# Mutating a nanobody against a bacterial SCP orthologue domain-containing protein

The target is a bacterial SCP orthologue domain-containing protein: MTDPLDAWLDGGAAPPRSVIKEAVKESLAALAETAPGHSVEVRVVPYAAIQCIEGPRHTRGTPPNTVECDARTWLGLATGRLNWTDAVRSGTVSASGSRAAEVADHLPLR

The starting nanobody, numbered sequentially rather than by an antibody scheme, is: QVQLQESGGGLVQPGGSLRLSCAASGFTISDNDMYWVRQAPEKGLEWVSTIKDGNGSPYYADSVKGRFTVSRDNAKNTLYLQMNSLKPEDAAQYYCAKMGDDYDDDFYMYRGQGTQVTVSS

Computed backbone of the complex, before any changes:
């Protein structure tokens, strides 16, 4: 009945780090499957990162389009608990580059 | 080729300040997003701050906003973390980091050996 991850996202105690990491990796994989590509990098620091969204692959250093946030913020977005625009405005999501906001078109991941 | 060397850690009382340095070689820090992360005993690695490439927009974890400032000196290829109003929960090994180039594996970051920050009353 009570999923420890959902309880945490709703304001409760944090689950073990391994539970958080698995949820982050599963949700990022779902995004990459829904929007395959190499144009936007989504980073959930320090757990995982993936590339997504069709277009040019970066070749040096920092990708031109990035989305960066912590795990609670990412999972909140992925489950529909957080609004993309509010998260970017409040600074809990760092969206950099002209295409970074395209990630929002694929949220929530359910 | 990529090397990062953190320094500036030490013992400080609550409310005190420290400035950490991270000397980079093998790459240009202004061409890369740079990170500060930390690891306390019995805890996993925790993100502290990011400074973006180019114009260098900084971002911070909620737990350090308003107290920590990340900056860089491009002429010295050096990253800094100014830590003010230090709390016991800030005690950790601090690492500077950059993303690796291989995205086929799990999340990968180059980081140095770290520098220890201890906060005790």
């Amino acid at each position: 009945m009570t999923d420890p991850l959902d309880a945490w996202l709703d304001g409760g105690a944090a689950p073990p780090r391994s539970v958080i990491k698995e949820a982050v990796k599963e949700s990022l994989a779902a995004l990459a499957e829904t929007a395959p590509g190499h144009s936007v990098e989504v980073r959930v620091v320090p757990y995982a990162a993936i590339q997504c969204i069709e277009g040019p692959r970066h070749t040096r250093g920092t990708p031109p389009n990035t989305v960066e946030c912590d795990a609670r913020t990412w999972l909140g977005l992925a489950t529909g608990r957080l609004n993309w625009t509010d998260a970017v405005r409040s600074g809990t999501v760092s969206a950099s580059g002209s295409r970074a906001a395209e990630v929002a078109d694929h949220l929530p991941l359910r | 080729q990529v090397q990062l060397q953190e320094s500036g850690g030490g013992l400080v009382q609550p409310g005190g300040s420290l400035r950490l340095s991270c000397a980079a070689s093998g790459f240009t820090i202004s061409d890369n997003d740079m990170y500060w992360v930390r690891q306390a005993p019995e805890k996993g690695l925790e993100w502290v701050s990011t400074i973006k490439d180019g114009n260098g927009s900084p971002y911070y974890a909620d737990s350090v906003k308003g107290r920590f400032t990340v900056s860089r000196d491009n002429a010295k290829n050096t990253l800094y973390l100014q830590m003010n109003s230090l709390k016991p929960e800030d005690a950790a090994q601090y690492y500077c980091a950059k993303m690796g180039d291989d995205y086929d594996d799990d999340f990968y970051m180059y980081r140095g050996q770290g520098t220890q920050v201890t906060v005790s009353s």

Every structure and every effect on binding described here is a computed prediction, not a measurement.

## Trial 1: G100R

What does G100R do to binding? It is predicted to enhance it, and the variant becomes the parent, the design on which further mutations are made.

Neither glycine nor arginine at this CDR3 position keeps a steady contact with the target. Nearby, however, the binder's Tyr108 gains hydrogen bonds to the backbone of target Pro46 and Tyr47, and its Tyr103 replaces its Phe107 against target Ala49. Giving up a flexible glycine may help indirectly, by changing how the loop sits.

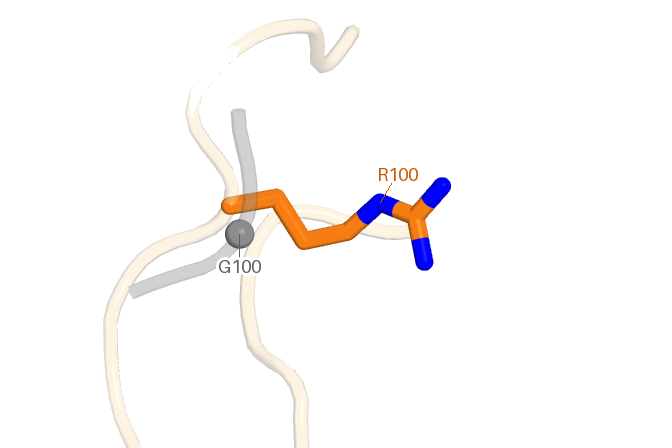
G100R, with the old side chain in gray and the new in orange; target residues, blue in other close-ups, are too distant to draw. Dashes in these pictures mark polar contacts in a single prediction; the discussion ignores those that don't recur across predictions.

## Trial 2: M109F

Would one expect M109F to bind less well than the parent? Yes, weaker binding is anticipated, and the parent stays.

Met109, in CDR3, only grazes target Val45. Phenylalanine is bulkier and more rigid, but the variant cannot be placed reliably on the target, so there are no new contacts to explain the loss.

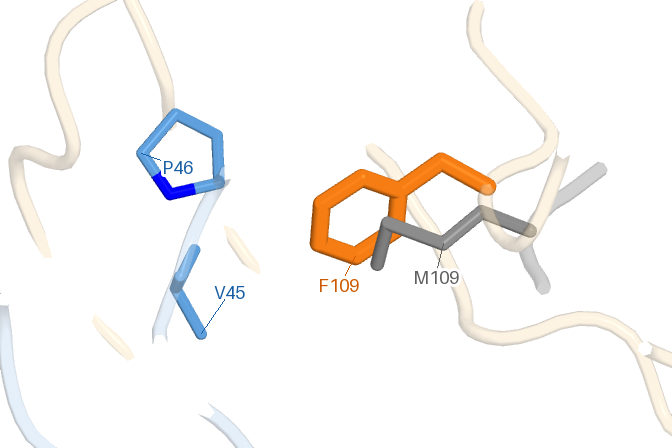
M109F beside target Val45 and Pro46.

## Trial 3: K52R/M99L/Y108L/M109F

Is K52R/M99L/Y108L/M109F expected to increase affinity? Yes, an increase is expected, and all four mutations carry forward.

In CDR2, Arg52 keeps the lysine's hydrogen bond to target Thr66 and adds bonds to the side chain and backbone of target Ser94. In CDR3, Leu99 lies against target Arg43, as methionine did. Leu108 gives up the tyrosine's hydrogen bonds but still touches target Pro46 and Ala48, while Phe109 settles against that same proline. M109F was unfavorable alone, so its effect may depend on its neighbors, though the gain belongs to the set.

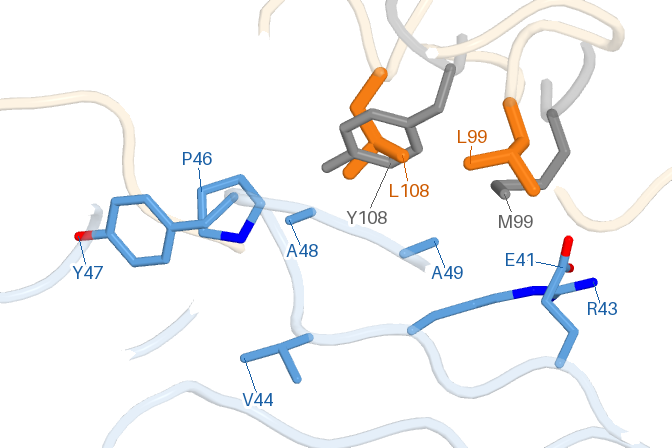
Y108L and M99L with target Arg43, Pro46, Tyr47, Ala48 and Ala49.

## Trial 4: R52K

Does reverting with R52K improve binding? No, it is a predicted regression, so Arg52 stays.

Here the lysine makes none of the arginine's hydrogen bonds to target Thr66 and Ser94, yet it remains near the positive charge of target Arg43. It seems to pay for that repulsion with nothing in return.

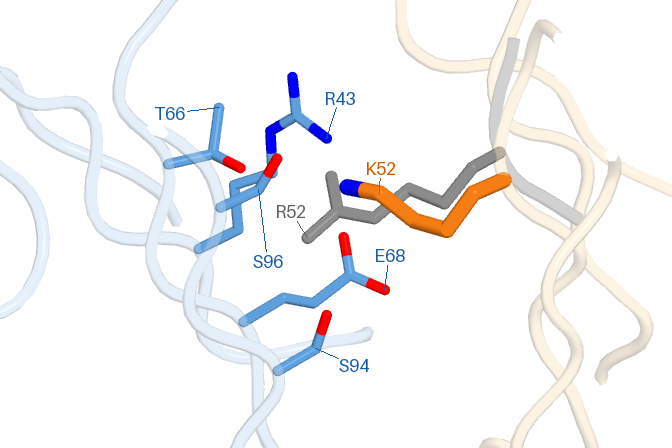
R52K among target Arg43, Thr66 and Ser94.

## Trial 5: D101R

True or false: with D101R, the nanobody no longer binds as well as the parent? True, it is predicted to bind less well, and the mutation is set aside.

Asp101 in CDR3 has no stable partner on the target. Arginine reaches the backbone of target Gly61, but binder Arg52 loses its bond to the backbone of target Ser94, and binder Asp33 now lies near the similarly charged target Glu68. Those costs may outweigh the new hydrogen bond.

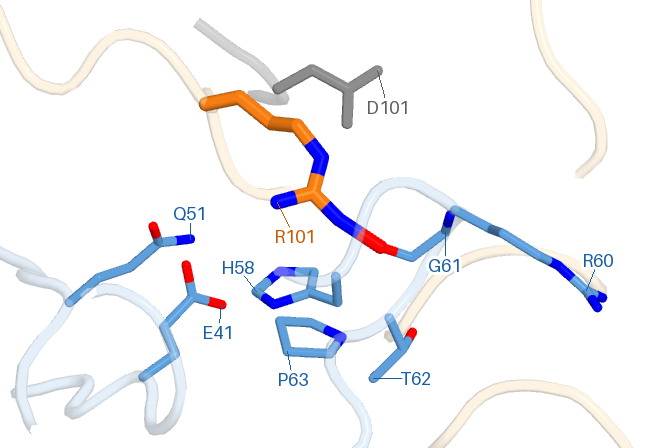
D101R with target Glu41, Gly61 and Thr62.

## Trial 6: Y35K/Y59H/Y103P

How does Y35K/Y59H/Y103P affect binding? It is predicted to impair it severely, and the parent is kept.

In CDR1, Tyr35 hydrogen-bonds to both target Arg43 and Glu68. Lysine forms a salt bridge with the glutamate but puts a positive charge beside the arginine. His59 in CDR2 trades target Glu68 for a hydrogen bond to target Ser94, and Pro103 in CDR3 loses the tyrosine's hold on target Glu41 and Ala49. The nanobody shifts, and any of the three mutations could be responsible.

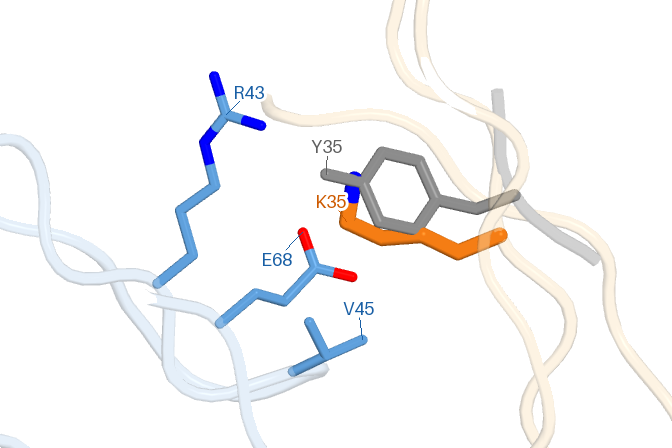
Y35K with target Arg43, Val45 and Glu68.

## Trial 7: D53A

Should we anticipate weaker binding from D53A? Yes, weaker binding is predicted, so Asp53 remains.

Neither side chain at this CDR2 position steadily touches the target. Nearby, binder Tyr59 leaves target Glu68 and hydrogen-bonds to target Ser94 instead. The aspartate may help shape the loop, but the contacts give no clear explanation.

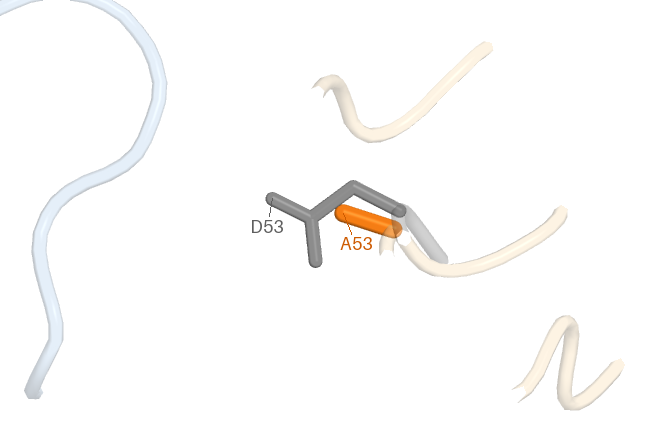
D53A, with no target residue near enough to draw.

## Trial 8: F109I

Is F109I expected to raise affinity? No, a large decrease is expected, and Phe109 is retained.

The parent's ring rests on target Pro46, and flat aromatic faces generally pair well with proline. Branched isoleucine is hydrophobic but offers no such face. That explanation is tentative, since the variant has no trustworthy modelled position on the target.

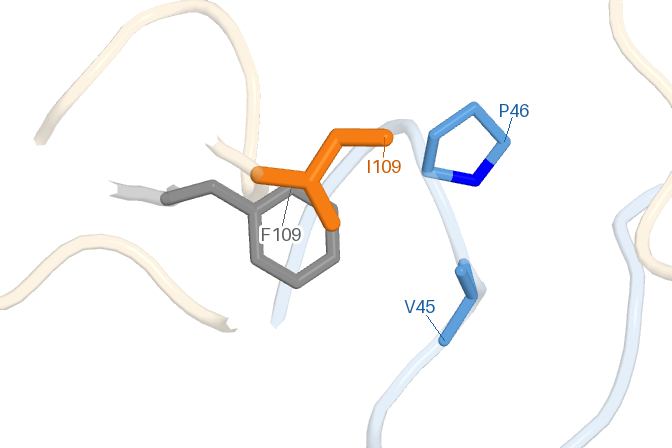
F109I next to target Val45 and Pro46.

## Trial 9: Y35F

Does Y35F represent an improvement? No, predicted binding falls sharply, and the parent stands.

Phenylalanine still touches target Val45, but loses the hydrogen bonds to target Arg43 and Glu68, along with the packing against that glutamate. Only a hydroxyl has been removed, which makes this a clean test. A neutral group that can both donate and accept hydrogen bonds appears well suited to a spot between opposite charges.

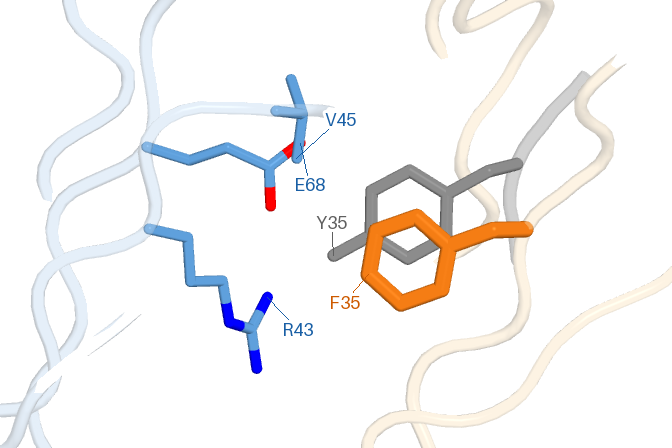
Y35F facing target Arg43, Val45 and Glu68.

## Trial 10: F109N

Is it true that F109N binds less well than the parent? Yes, far less well in the prediction, and it is dropped.

Small, polar asparagine does not keep the ring's contact with target Pro46. The binder's framework Leu45 also comes off that proline, and its Leu108 comes off target Ala48. In this parent, Phe109 seems to support a whole hydrophobic cluster.

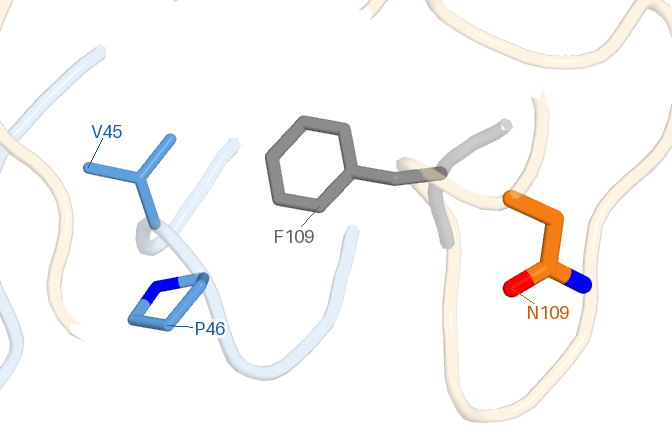
F109N with target Val45 and Pro46.

## Trial 11: R52K/D53A/L108H

What happens to binding with R52K/D53A/L108H? It is predicted to weaken, so none of the three is adopted.

Lys52 again lacks the hydrogen bonds to target Thr66 and Ser94, and Ala53 makes no lasting contact. The more polar His108 loses the leucine's packing against target Pro46 and Ala48, and the nanobody moves. Since R52K and D53A were each unfavorable alone, the histidine's share is unclear.

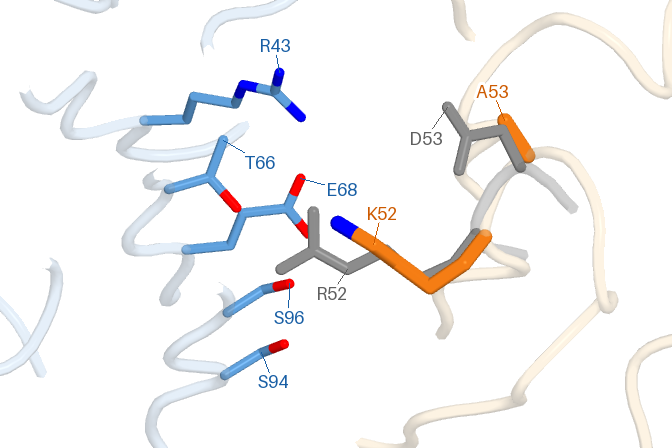
R52K and D53A with target Arg43, Thr66, Glu68 and Ser94.

## Trial 12: T50N

Would one anticipate a loss of binding with T50N? Yes, a large loss is anticipated, and Thr50 stays.

This CDR2 threonine hydrogen-bonds to target Glu68. Asparagine can also donate hydrogen bonds, but its longer reach and different shape may not fit here. The modelled complex is too uncertain to confirm that.

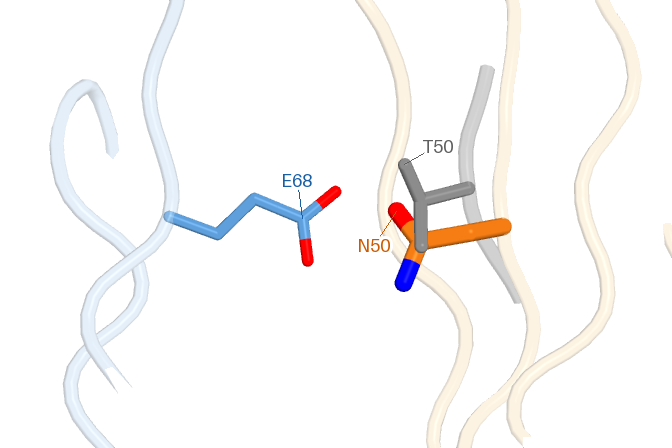
T50N beside target Glu68.

## Trial 13: L99A

Should L99A increase affinity? No, a steep decrease is expected, and the parent is unchanged.

Leu99 lies against target Arg43, whereas the short alanine has no steady contact. The nanobody repositions, with its Phe107 moving onto that arginine while its Leu108 and Phe109 lose target Ala48 and Pro46, respectively. Leucine and the original methionine both make the contact, suggesting that the position needs nonpolar bulk.

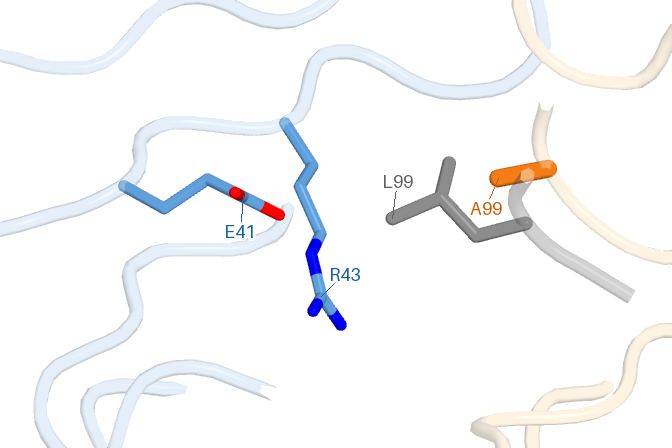
L99A with target Glu41 and Arg43.

## Trial 14: R52S/L99R/D106E/F109Y

Is R52S/L99R/D106E/F109Y an improvement? No, it is a major regression in predicted binding and is discarded.

No reliable binding arrangement emerges, so we can only reason from the parent. Ser52 may be too short to reach target Thr66 and Ser94, and Arg99 would place a positive charge against target Arg43. Tyr109 adds a hydroxyl near target Pro46, while Glu106 lengthens a CDR3 residue that only brushes target Lys21 and Lys25. Their effects cannot be separated.

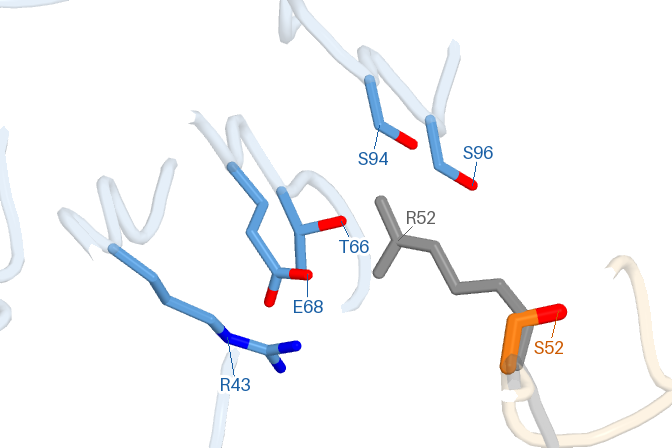
R52S, overlaid on the parent's pose, with target Arg43, Thr66 and Ser94.

## Trial 15: R100L/D105S/D106E/L108H

True or false: R100L/D105S/D106E/L108H weakens binding? True, the predicted loss is large, and the parent is kept.

All four mutations lie in CDR3. Glu106 gains salt bridges with target Lys21 and Lys25, but His108 loses the leucine's contacts with target Pro46 and Ala48. Ser105 only skims the surface where aspartate leaned on target Lys25, and position 100 still has no steady partner. The binder shifts, and the new salt bridges apparently cannot make up for the other changes.

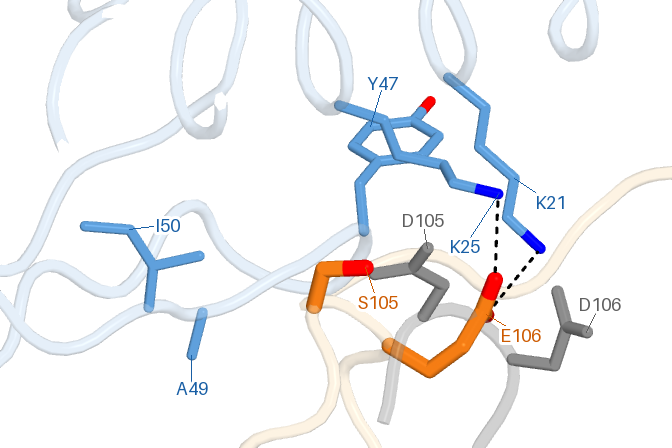
D105S and D106E near target Lys21, Lys25 and Tyr47.

## Trial 16: I29F/D101R/D105S

What does I29F/D101R/D105S do to binding? It enhances predicted binding, and this variant becomes the parent.

Arg101 now forms a salt bridge with target Glu41, despite lying near target Arg43. Ser105 gives up the contact with target Lys25. Position 29 in CDR1 has no steady contact before or after, but its neighbors Asp31 and Asp33 gain hydrogen bonds to target Thr62. Meanwhile, binder Arg52 loses its bonds to target Ser94.

D101R was unfavorable alone, so its companions evidently matter, perhaps by adjusting the loops. No one mutation can take the credit.

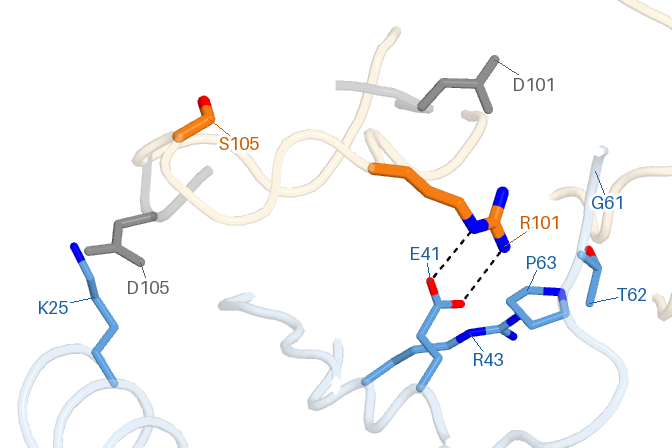
D101R and D105S with target Lys25, Glu41, Arg43 and Thr62.

## Trial 17: D53A/D106E/L108E

Would one expect D53A/D106E/L108E to bind less well than this parent? Yes, much weaker binding is expected, and the set is rejected.

In the parent, Leu108 covers the target stretch from Val45 to Ala49. Glu108 abandons it for salt bridges with target Lys21 and Lys25, while Glu106 loses the aspartate's bonds to those same residues. Position 53 grazes target Thr62 either way. The nanobody shifts and CDR1 loses its hydrogen bonds to that threonine, suggesting that new charge pairs can come at the expense of distant contacts.

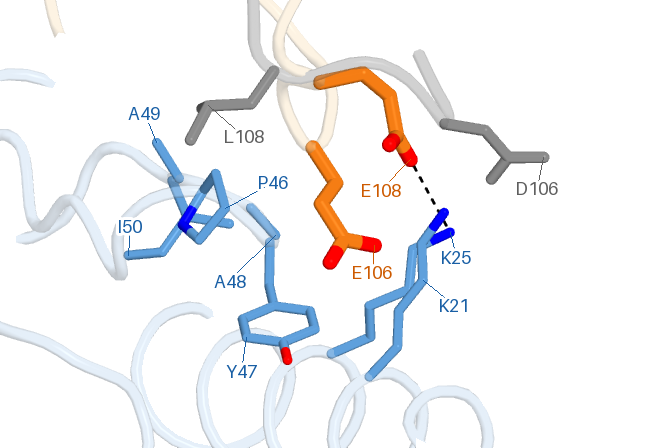
L108E and D106E with target Lys21, Lys25 and Pro46 through Ile50.

## Trial 18: N32D/D33E/T50D/Y59H

Is N32D/D33E/T50D/Y59H expected to strengthen binding? No, a large drop is expected, and the parent stays.

Glu33 preserves the salt bridge with target Arg43 but loses the aspartate's grip on target Thr62, which position 32 only brushes before and after. Asp50 replaces a hydrogen bond to target Glu68 with a like charge, and His59 loses that glutamate too. Repulsion at Glu68 is a plausible contributor, though it is not tested alone.

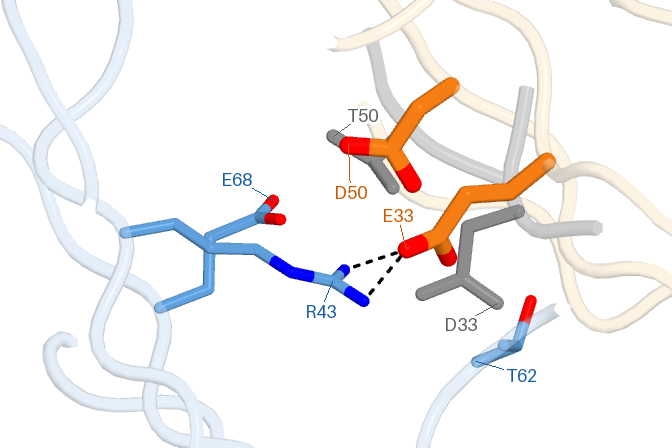
D33E and T50D with target Arg43, Thr62 and Glu68.

## Trial 19: R52K

Does R52K improve on the current parent? Yes, it is a predicted improvement, and it is kept.

In this parent, Arg52 sits near target Arg43 with no hydrogen bonds to the target. Lysine has the same charge but restores the bond to target Thr66, while binder Tyr59 lets go of target Glu68. In trial 4, the same mutation removed hydrogen bonds. Both results suggest that the better residue is whichever can make them in its current surroundings.

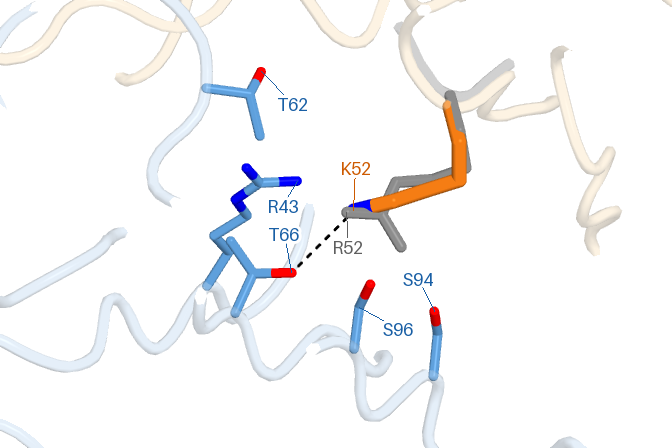
R52K with target Arg43, Thr62, Thr66 and Ser94.

## The resulting design: I29F/M99L/G100R/D101R/D105S/Y108L/M109F

The variant from trial 19 is the best overall and is predicted to bind far better than the starting nanobody. Position 52 is back to its original lysine.

Its sequence is: QVQLQESGGGLVQPGGSLRLSCAASGFTFSDNDMYWVRQAPEKGLEWVSTIKDGNGSPYYADSVKGRFTVSRDNAKNTLYLQMNSLKPEDAAQYYCAKLRRDYDSDFLFYRGQGTQVTVSS

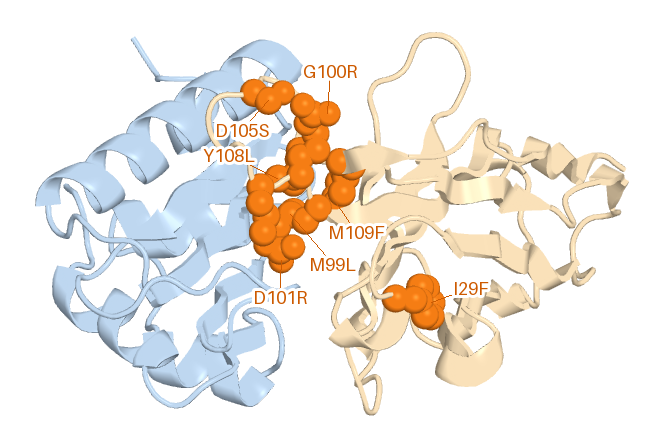
The final complex, with the target in pale blue, the binder in pale orange and side chains that differ from the start as orange spheres.

## What this target wants from a binder

Around target Arg43 and Glu68, the predictions favor a precise polar network. Binder Asp33 pairs with the arginine, Thr50 hydrogen-bonds to the glutamate, and the hydroxyl of Tyr35 links both. Binder Leu99 adds nonpolar bulk against the arginine. Position 52 does best with a long donor that reaches target Thr66, either lysine or arginine depending on the rest of the sequence.

Along target Val45 to Ala49, they favor hydrophobic cover, supplied by binder Trp47, Leu108 and Phe109. That phenylalanine is unfavorable when introduced alone, but once established it is strongly preferred to isoleucine or asparagine.

Around these two patches, the best design pairs its Arg101 and Tyr103 with target Glu41, its Asp106 with target Lys21 and Lys25, its Tyr59 with target Ser94, and its Asp31 and Asp33 with target Thr62. The individual value of these contacts is less certain.

The predictions disfavor removing the binder's Tyr35 hydroxyl, shrinking Leu99 or swapping Thr50 for asparagine. Combinations that put an acid at position 50 or a polar residue at 108 also fare poorly, even when they add salt bridges. Residues without steady target contacts count too, with arginine preferred to glycine at 100 and aspartate to alanine at 53.